The target is a phage tail assembly chaperone protein from an uncultured Caudovirales phage.

Target sequence: MAIVYLEDGRLADQFVMGSEPYVLSDSLVMQPEDYALLTPEAIAAMKQARYDNWYAFITAPRPDPLPEDVSAGLPSEESSVVEV

Starting antibody Fv, with heavy (H:) and light (L:) chains each numbered sequentially: VH: QVQLVQSGAEVKKPGSSVKVSCKASGGSSDRYNISWVRQAPGQGLEWMGWIFLTLGLTNYAQKFQGRVIITADESSNTAYMELNSLKSEDTAVYYCAKLPLGPDDSSGGPYYYEEDIWGQGTMVTVSS VL: DIVLTQTPLSLPVSLGDQASISCRSSQSLLNSNGYSYFHWYLQKPGQSPKLLIYKVSNRASGVPDRFSGSGSGTDFTLKISRVEAEDLGVYFCSQSVRGSRITFGAGTKLELK

Here is the predicted structure of the unmutated complex.
Amino acid sequence: MAIVYLEDGRLADQFVMGSEPYVLSDSLVMQPEDYALLTPEAIAAMKQARYDNWYAFITAPRPDPLPEDVSAGLPSEESSVVEV
Amino acid sequence: QVQLVQSGAEVKKPGSSVKVSCKASGGSSDRYNISWVRQAPGQGLEWMGWIFLTLGLTNYAQKFQGRVIITADESSNTAYMELNSLKSEDTAVYYCAKLPLGPDDSSGGPYYYEEDIWGQGTMVTVSS
Amino acid sequence: DIVLTQTPLSLPVSLGDQASISCRSSQSLLNSNGYSYFHWYLQKPGQSPKLLIYKVSNRASGVPDRFSGSGSGTDFTLKISRVEAEDLGVYFCSQSVRGSRITFGAGTKLELK
């Protein structure tokens, strides 16, 4: 467990969970004020929830093929080009 | 066609931190997995970690656990890599990349990519 | 983490030669689904790396058939049947076993004698 501060002032609470081959090295990122309001039990639950979500994601069954789409295409998300 | 565009070169002092951005454009998907890979001058490739942009799920390489933080802004399709407690041996080109991730055709899991996409690289120089 | 050991680290060749590069994994890369998530990349001088071979033996889009990959378990080989000038650069092996952290070999520089 390691607490570090990002350049923008947010707190990062770093953690490692699981065992090989399913090891998650992750972080909880939030405002320091919000972190200070959490109990140790709440923090542990948030970490467990991130592990469980990650594990479910990496082990999820492959989704079924989508049916033929006969509707109009959805708008793609627009993003700004980063200046080089 | 997806493109990855990174922020510009940085010069840093030991003990400080650096934050590199990687903007994905030309498409959007909850299946974006962005890896960060660095390469010291004349050296090989080191994988630092990955993030799935839309889910905010991260995993870090053991070597960088405790020093690297990878975050994302889904609204702008941008990933960030912040490396703290910089040392001279952190001098390297830092790439963001979409890399093949394990297929799931019999066990489930994330979609497999058969292609790769690399950003242009960001030189970070750490000197006193 | 899974360690990938490449040999040789430098491979001097003449154009038209055959070339062979080996990569050994510290543990088996064979998944329960029968696949090995083992890949080869080529980094040409002054460029970002680029996927060459995925899942042991599958050529990425645009990769000529003079490149072939083989192997299983812990031992993997990249072969080039007739080296051309455009093939020069550094070759990296990599693994992306599901749920595992990605790792790279140290690289093999393919260069002219």

Every structure and binding outcome described here is predicted by computation, not measured.

## Variant 1

What do H:Leu57→Ile and L:Gly99→Trp do together? The leucine, in CDR-H2, packs against target Trp54 and Phe57, while the glycine, in CDR-L3, grazes target Pro21, Trp54 and Ile58.

The pair is predicted to stabilize the complex and becomes the running best. In a shifted pose, H:Ile57 meets target Leu24, Asn53 and Trp54, and L:Trp99 rests on Ile58. Extra nonpolar burial may help, but neither substitution can be credited alone.

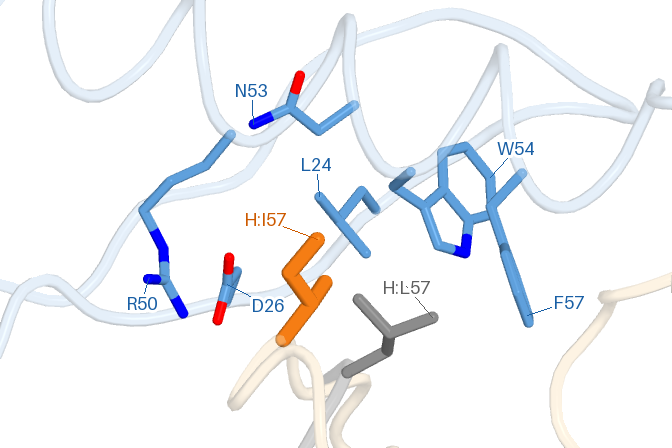
H:Leu57→Ile near target Leu24, Asn53, Trp54 and Phe57, with the old side chain gray, the new one orange and target residues blue. Each close-up shows one of several predicted models, with close polar atoms joined by dashes; the text counts only contacts that most of the models share.

## Variant 2

How does the binder respond to H:Phe52→Ile with H:Ile57→Glu? In CDR-H2, the phenylalanine lies against target Phe57, and the isoleucine against Leu24, Asn53 and Trp54.

This is computed to be strongly unfavorable, and the running best stands. No reliable pose emerges. Losing an aromatic ring and putting a charge beside a hydrophobic patch are both plausible causes.

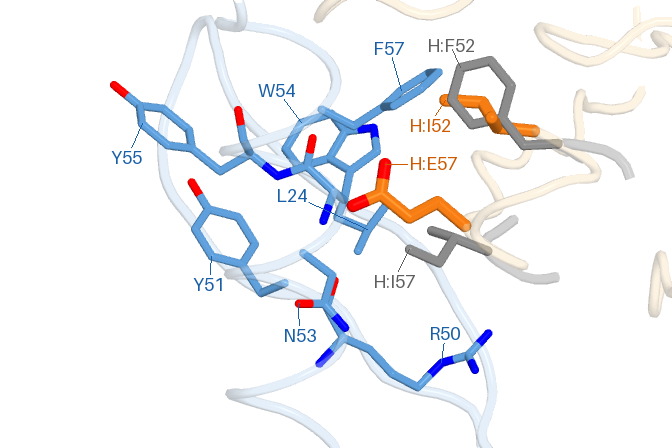
H:Ile57→Glu and H:Phe52→Ile overlaid on the earlier pose, near target Leu24, Trp54 and Phe57.

## Variant 3

What follows from L:Asn31→Asp, at a CDR-L1 position with no lasting target contact?

The substitution is predicted to stabilize the complex and is carried forward. The aspartate makes no steady contact either, and H:Tyr111 leaves target Pro63 as the pose moves. The contacts do not explain the gain.

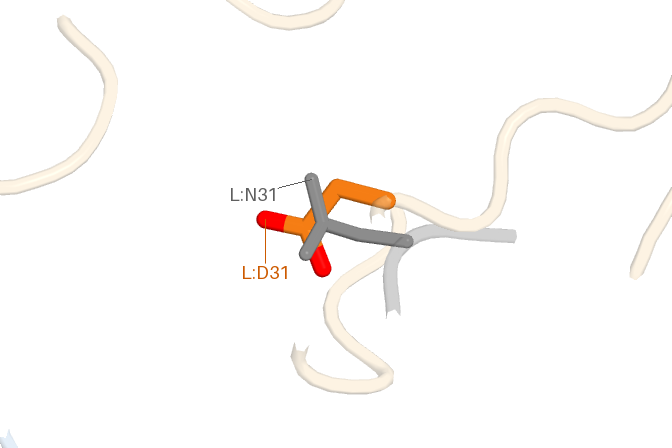
L:Asn31→Asp, with the old binder overlaid on the new pose and no target residue close enough to draw.

## Variant 4

What happens with H:Trp50→Met, H:Thr58→Val and H:Tyr111→Arg? Only the threonine, in CDR-H2, holds the target steadily, hydrogen-bonding to Asp26 through both backbone and side chain.

Predicted stability is about unchanged, so none is kept. H:Val58 retains the backbone bond, H:Met50 has no steady partner, and H:Arg111 brushes target Leu66. New packing by H:Phe52 on target Trp54 and H:Ile57 on Arg50 may offset the missing hydroxyl.

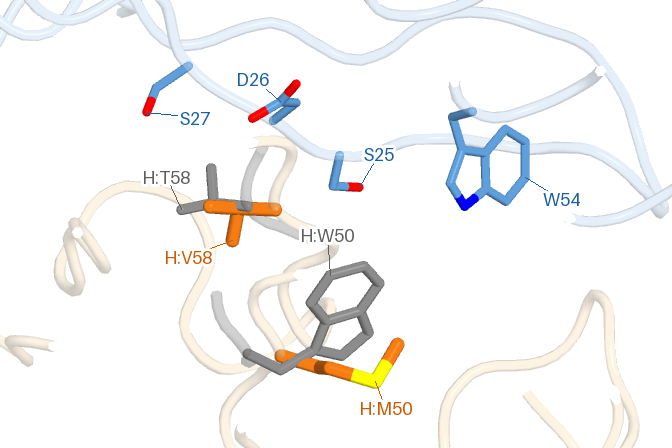
H:Thr58→Val and H:Trp50→Met beside target Ser25, Asp26, Ser27 and Trp54.

## Variant 5

Do H:Pro100→Ala and H:Tyr111→Trp matter, when neither original CDR-H3 residue consistently touches the target?

Together they are computed to be favorable, giving a new running best. Neither replacement makes steady contact, but the shifted pose brings H:Ile57 against target Arg50 and ends a potentially repulsive approach between H:Glu82 and target Glu7. The benefit may be indirect, perhaps through loop shape.

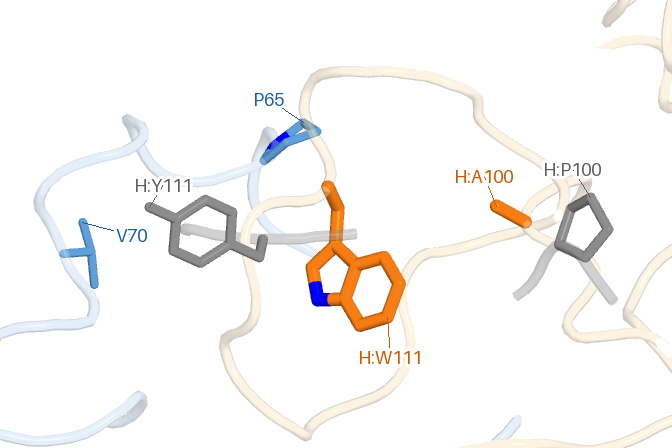
H:Tyr111→Trp and H:Pro100→Ala, shown with target Pro65 and Val70.

## Variant 6

What does the reversion H:Ile57→Leu do, now that the isoleucine packs against target Leu24, Arg50 and Trp54?

It is computed to be roughly neutral, and isoleucine stays. Leucine keeps Arg50 and Trp54 but loses Leu24, while L:Trp99 picks up target Phe57. Either aliphatic isomer seems to fit, hinting that the first variant owed more to its tryptophan, although the background has since changed.

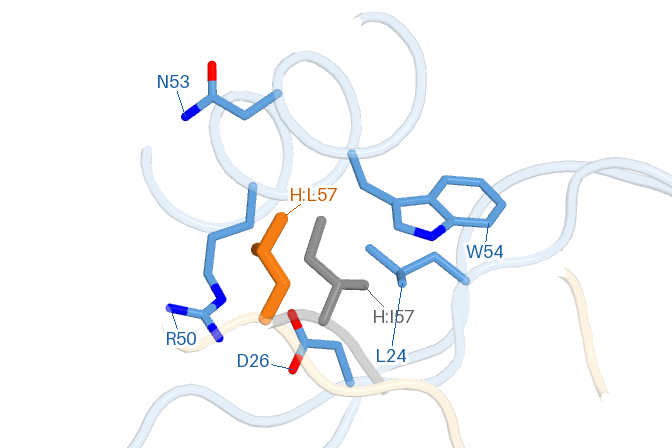
H:Ile57→Leu among target Leu24, Arg50, Asn53 and Trp54.

## Variant 7

How does H:Ile57→His fare against the same target trio of Leu24, Arg50 and Trp54?

Histidine is predicted to destabilize the complex and is dropped. It keeps Arg50 and hydrogen-bonds to target Asn53, but gives up Leu24 and Trp54. One polar bond apparently cannot repay the lost hydrophobic packing.

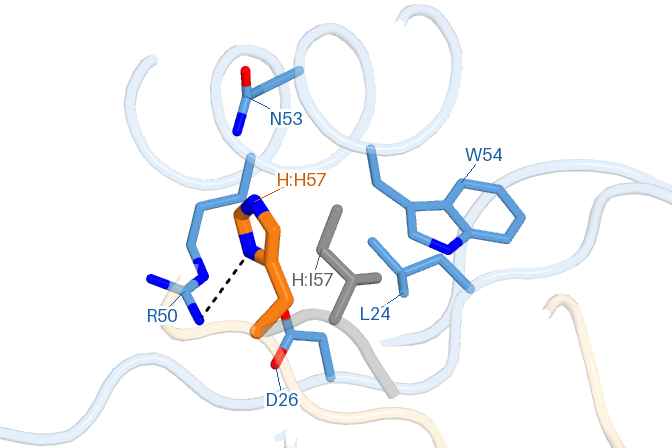
H:Ile57→His among target Leu24, Arg50, Asn53 and Trp54.

## Variant 8

And what of H:Ile57→Tyr, which offers those three target residues a larger ring?

The computed effect is strongly unfavorable, so isoleucine remains. Tyrosine touches Arg50 and Trp54, just as the tolerated leucine does, so contacts alone cannot explain the penalty. The site probably suits a compact aliphatic group better than a flat ring with a polar part.

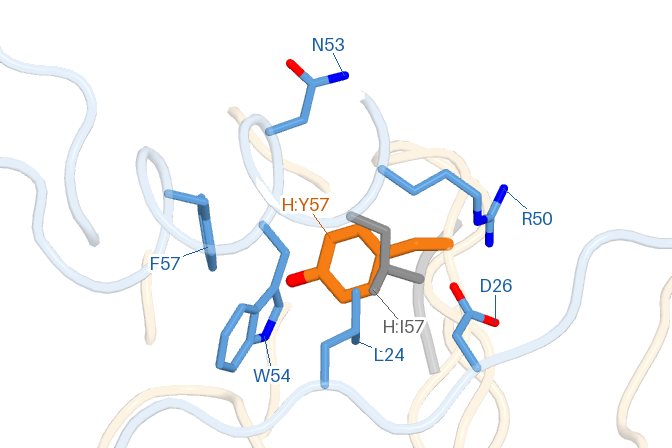
H:Ile57→Tyr near target Leu24, Arg50, Trp54 and Phe57.

## Variant 9

What comes of L:Asn33→Asp, at another CDR-L1 asparagine without a steady target partner?

Predicted stability hardly moves, and the substitution is set aside. The aspartate finds no partner either, suggesting that negative charge on this loop is not a general benefit.

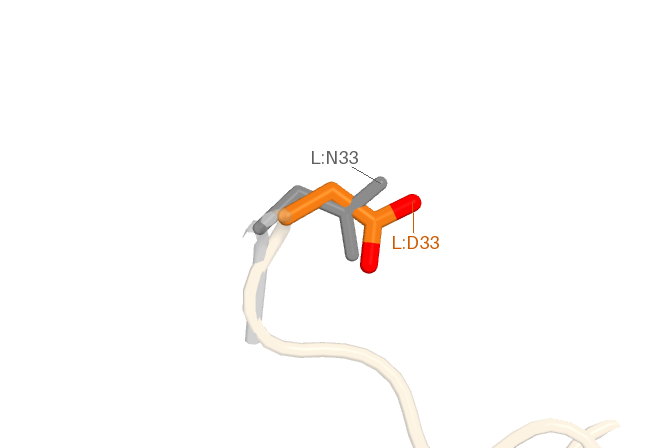
L:Asn33→Asp, with the old binder overlaid on the new pose and no target residue within drawing range.

## Variant 10

What is the effect of L:Tyr35→Phe, which removes a hydroxyl from a CDR-L1 residue lacking stable target contact?

The variant is computed to be about neutral and is not kept. The phenylalanine packs against target Pro65, while L:Arg98 loses its hydrogen bond to the backbone of target Ile58. The two changes may cancel.

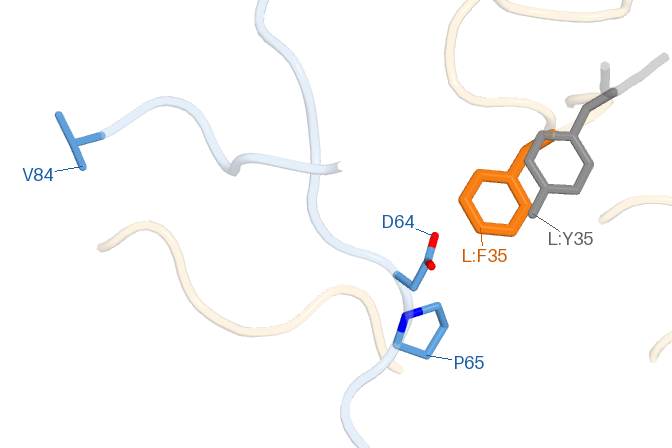
L:Tyr35→Phe near target Asp64, Pro65 and Val84.

## Variant 11

How do H:Thr58→Gln and H:Asp105→Phe fare together? The threonine hydrogen-bonds to target Asp26, whereas the CDR-H3 aspartate has no regular partner.

They are predicted to destabilize the complex severely and are discarded. No trustworthy pose results. Since valine was tolerated at H:58 in another combination, hydroxyl loss alone is an unlikely cause. Glutamine's length or the new hydrophobic ring could be responsible.

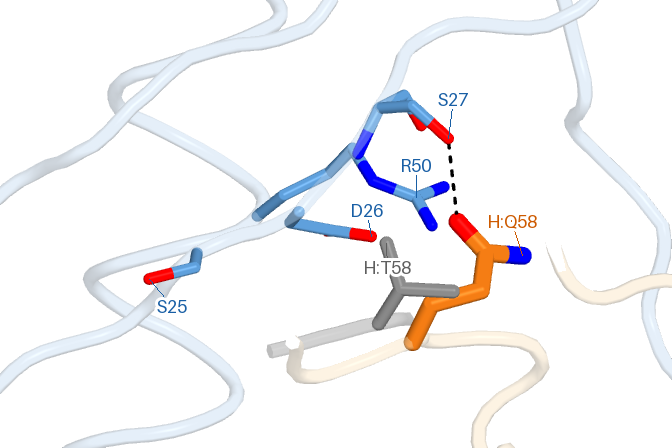
H:Thr58→Gln beside target Ser25, Asp26, Ser27 and Arg50.

## Variant 12

What do H:Leu55→Glu and H:Pro103→Arg bring? The CDR-H2 leucine packs against target Phe57, and the CDR-H3 proline lightly touches target Arg62.

The pair is computed to be unfavorable, leaving the running best in place. H:Glu55 abandons Phe57 and only skims target Arg50, while H:Arg103 lies against the like-charged Arg62. Lost hydrophobic contact and charge repulsion may both contribute.

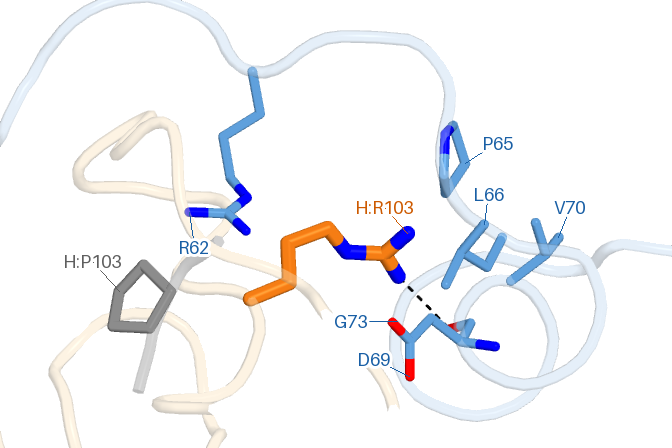
H:Pro103→Arg near target Arg62, Pro65 and Leu66.

## Variant 13

Does H:Ser106→Lys make a difference, at a CDR-H3 site with no persistent target contact?

The prediction is essentially unchanged, so serine stays. The lysine also lacks a partner and probably faces solvent. Elsewhere, L:Arg98 trades its hydrogen bond with target Ile58 for one with Tyr22.

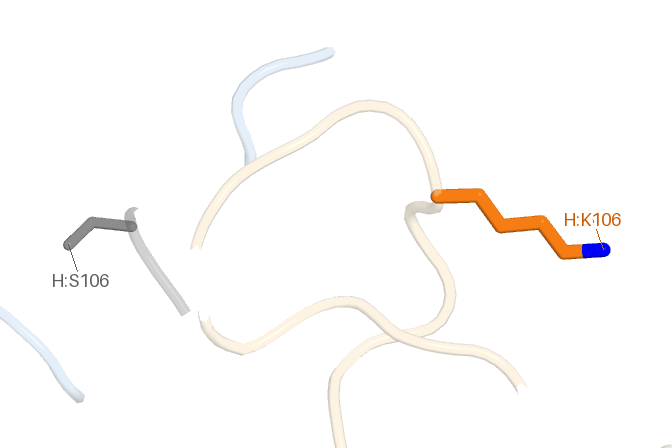
H:Ser106→Lys, with the old binder overlaid on the new pose and no target residue near enough to show.

## Variant 14

What results from H:Gly56→Asn, H:Trp111→Tyr and L:Trp99→Pro? The CDR-H2 glycine's backbone hydrogen-bonds to target Arg50, and neither tryptophan holds a steady contact in the current pose.

The three are predicted to stabilize the complex and enter the running best. As the pose shifts, the H:Asn56 backbone bonds to target Asn53, H:Tyr111 meets Leu74, and L:Pro99 nestles against Pro21, Tyr22 and Ile58. L:Ser96 and L:Arg98 also gain contacts, with target Arg62 and Ile58 respectively. A better-seated CDR-L3 is a plausible explanation, though no substitution is isolated.

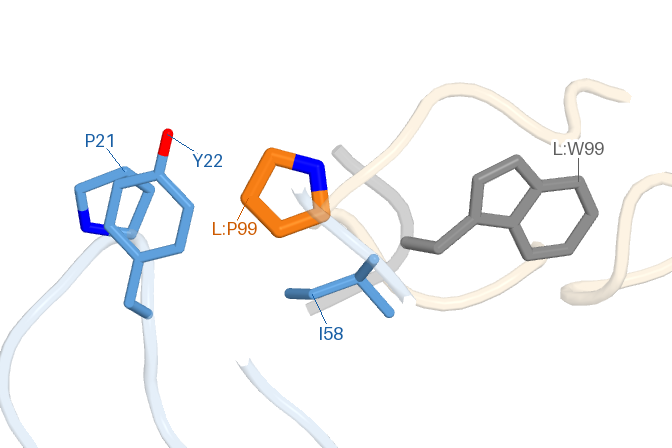
L:Trp99→Pro beside target Pro21, Tyr22 and Ile58.

## Variant 15

Where do H:Pro103→Tyr and L:Val97→Thr lead? The proline grazes target Phe57 and Arg62, and the CDR-L3 valine just reaches Arg62.

This pair is computed to be favorable and is adopted. H:Tyr103 packs against target Ile58, while L:Thr97 still only brushes Arg62. Target Phe57 exchanges H:Asp104 for L:Arg98 as a neighbor. Better coverage of the hydrophobic helix face may account for the gain, but the threonine's share is unknown.

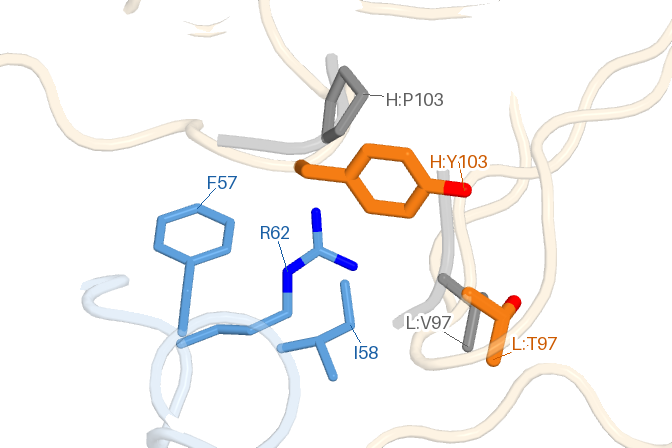
H:Pro103→Tyr and L:Val97→Thr around target Phe57, Ile58 and Arg62.

## Variant 16

What happens with H:Asp105→Thr, H:Pro110→Ile and L:Tyr37→Asn? The aspartate now forms a salt bridge with target Arg62. The CDR-L1 tyrosine packs against that arginine and hydrogen-bonds to target Asp64, while the proline has no steady contact.

The set is predicted to destabilize the complex greatly and is rejected. None of the replacements engages the target steadily, and CDR-H2 loses its backbone bonds to target Asn53 as the pose changes. Removing two partners of Arg62 at once is a likely cause.

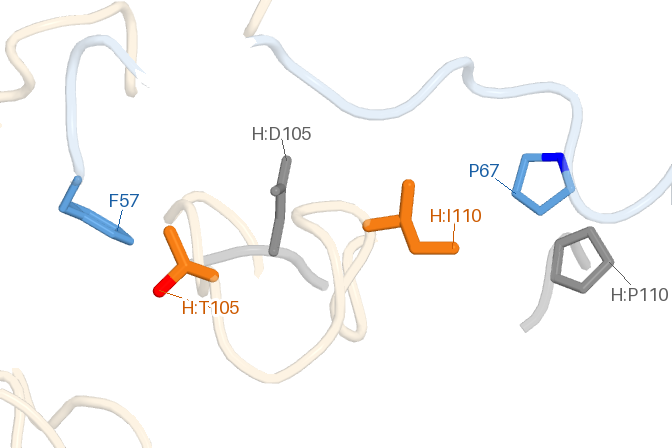
H:Asp105→Thr and H:Pro110→Ile, with the old binder overlaid on the new pose, near target Phe57 and Pro67.

## Variant 17

How do H:Gly102→Ala and H:Tyr111→Lys compare with the running best? In CDR-H3, the glycine's backbone hydrogen-bonds to target Arg62, and the tyrosine no longer has a steady partner.

They are computed to be about neutral and are not retained. The alanine only grazes Arg62, and the lysine has no lasting contact. H:Asp104 takes over the Arg62 salt bridge from H:Asp105, and H:Ser106 bonds to the backbone of target Pro61, which may compensate.

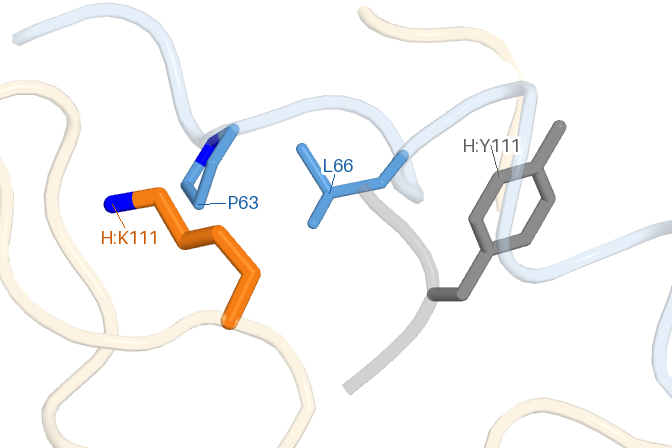
H:Tyr111→Lys, with the old binder overlaid on the new pose, near target Pro63 and Leu66.

## Variant 18

What do H:Ser106→Thr and H:Gly108→Tyr contribute in CDR-H3? The serine lightly touches target Pro63, and the glycine has no consistent contact.

Predicted stability stays about level, so the running best is unchanged. The threonine has no steady partner, while the tyrosine packs against target Pro63 and Leu66. Covering this possibly flexible target loop seems to add little.

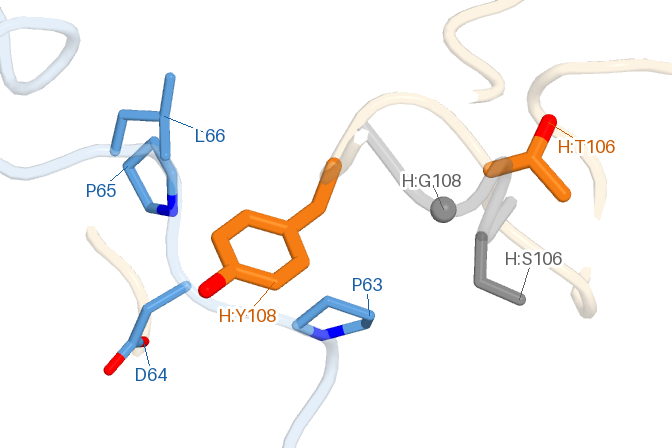
H:Gly108→Tyr and H:Ser106→Thr beside target Pro63, Asp64, Pro65 and Leu66.

## What the predictions favor

The overall best is variant 15, which has a confidently modelled interface and is predicted to form a far more stable complex than the starting design. It carries H:Gly56→Asn, H:Leu57→Ile, H:Pro100→Ala, H:Pro103→Tyr, L:Asn31→Asp, L:Val97→Thr and L:Gly99→Pro.

Its sequence: VH: QVQLVQSGAEVKKPGSSVKVSCKASGGSSDRYNISWVRQAPGQGLEWMGWIFLTLNITNYAQKFQGRVIITADESSNTAYMELNSLKSEDTAVYYCAKLALGYDDSSGGPYYYEEDIWGQGTMVTVSS VL: DIVLTQTPLSLPVSLGDQASISCRSSQSLLDSNGYSYFHWYLQKPGQSPKLLIYKVSNRASGVPDRFSGSGSGTDFTLKISRVEAEDLGVYFCSQSTRPSRITFGAGTKLELK

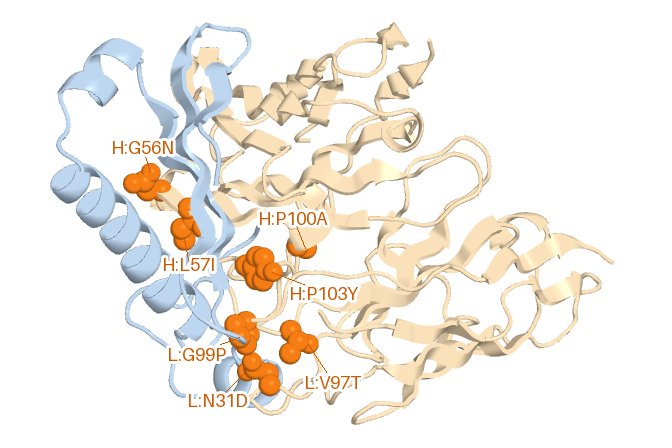
The whole final complex, with the target pale blue, the binder pale orange and side chains that differ from the start as orange spheres.

The predictions favor nonpolar cover for the target helix bearing Trp54, Phe57 and Ile58. H:Trp50, H:Phe52, H:Leu55 and H:Ile57 surround Phe57, while H:Tyr103 and L:Pro99 cover Ile58. The clearest preference is for a compact aliphatic side chain, isoleucine or leucine, at H:57.

Beyond the helix, target Arg62 appears to want an acidic partner such as H:Asp105, plus backbone bonds from H:Gly102 and L:Ser96. The aromatic L:Tyr37 packs against that arginine and joins L:Lys55 in binding target Asp64. On the target's strands, H:Tyr60 pairs backbones with Ser25, and hydrophobic H:Ile69 contacts Val4, Leu6, Ala12 and Gln14, although neither position is varied.

The predictions argue against histidine or tyrosine at H:57. With less certainty, because the substitutions come in groups, they also disfavor acidic side chains at H:55 or H:57, arginine at H:103, glutamine at H:58, and stripping target Arg62 of its acidic and aromatic partners.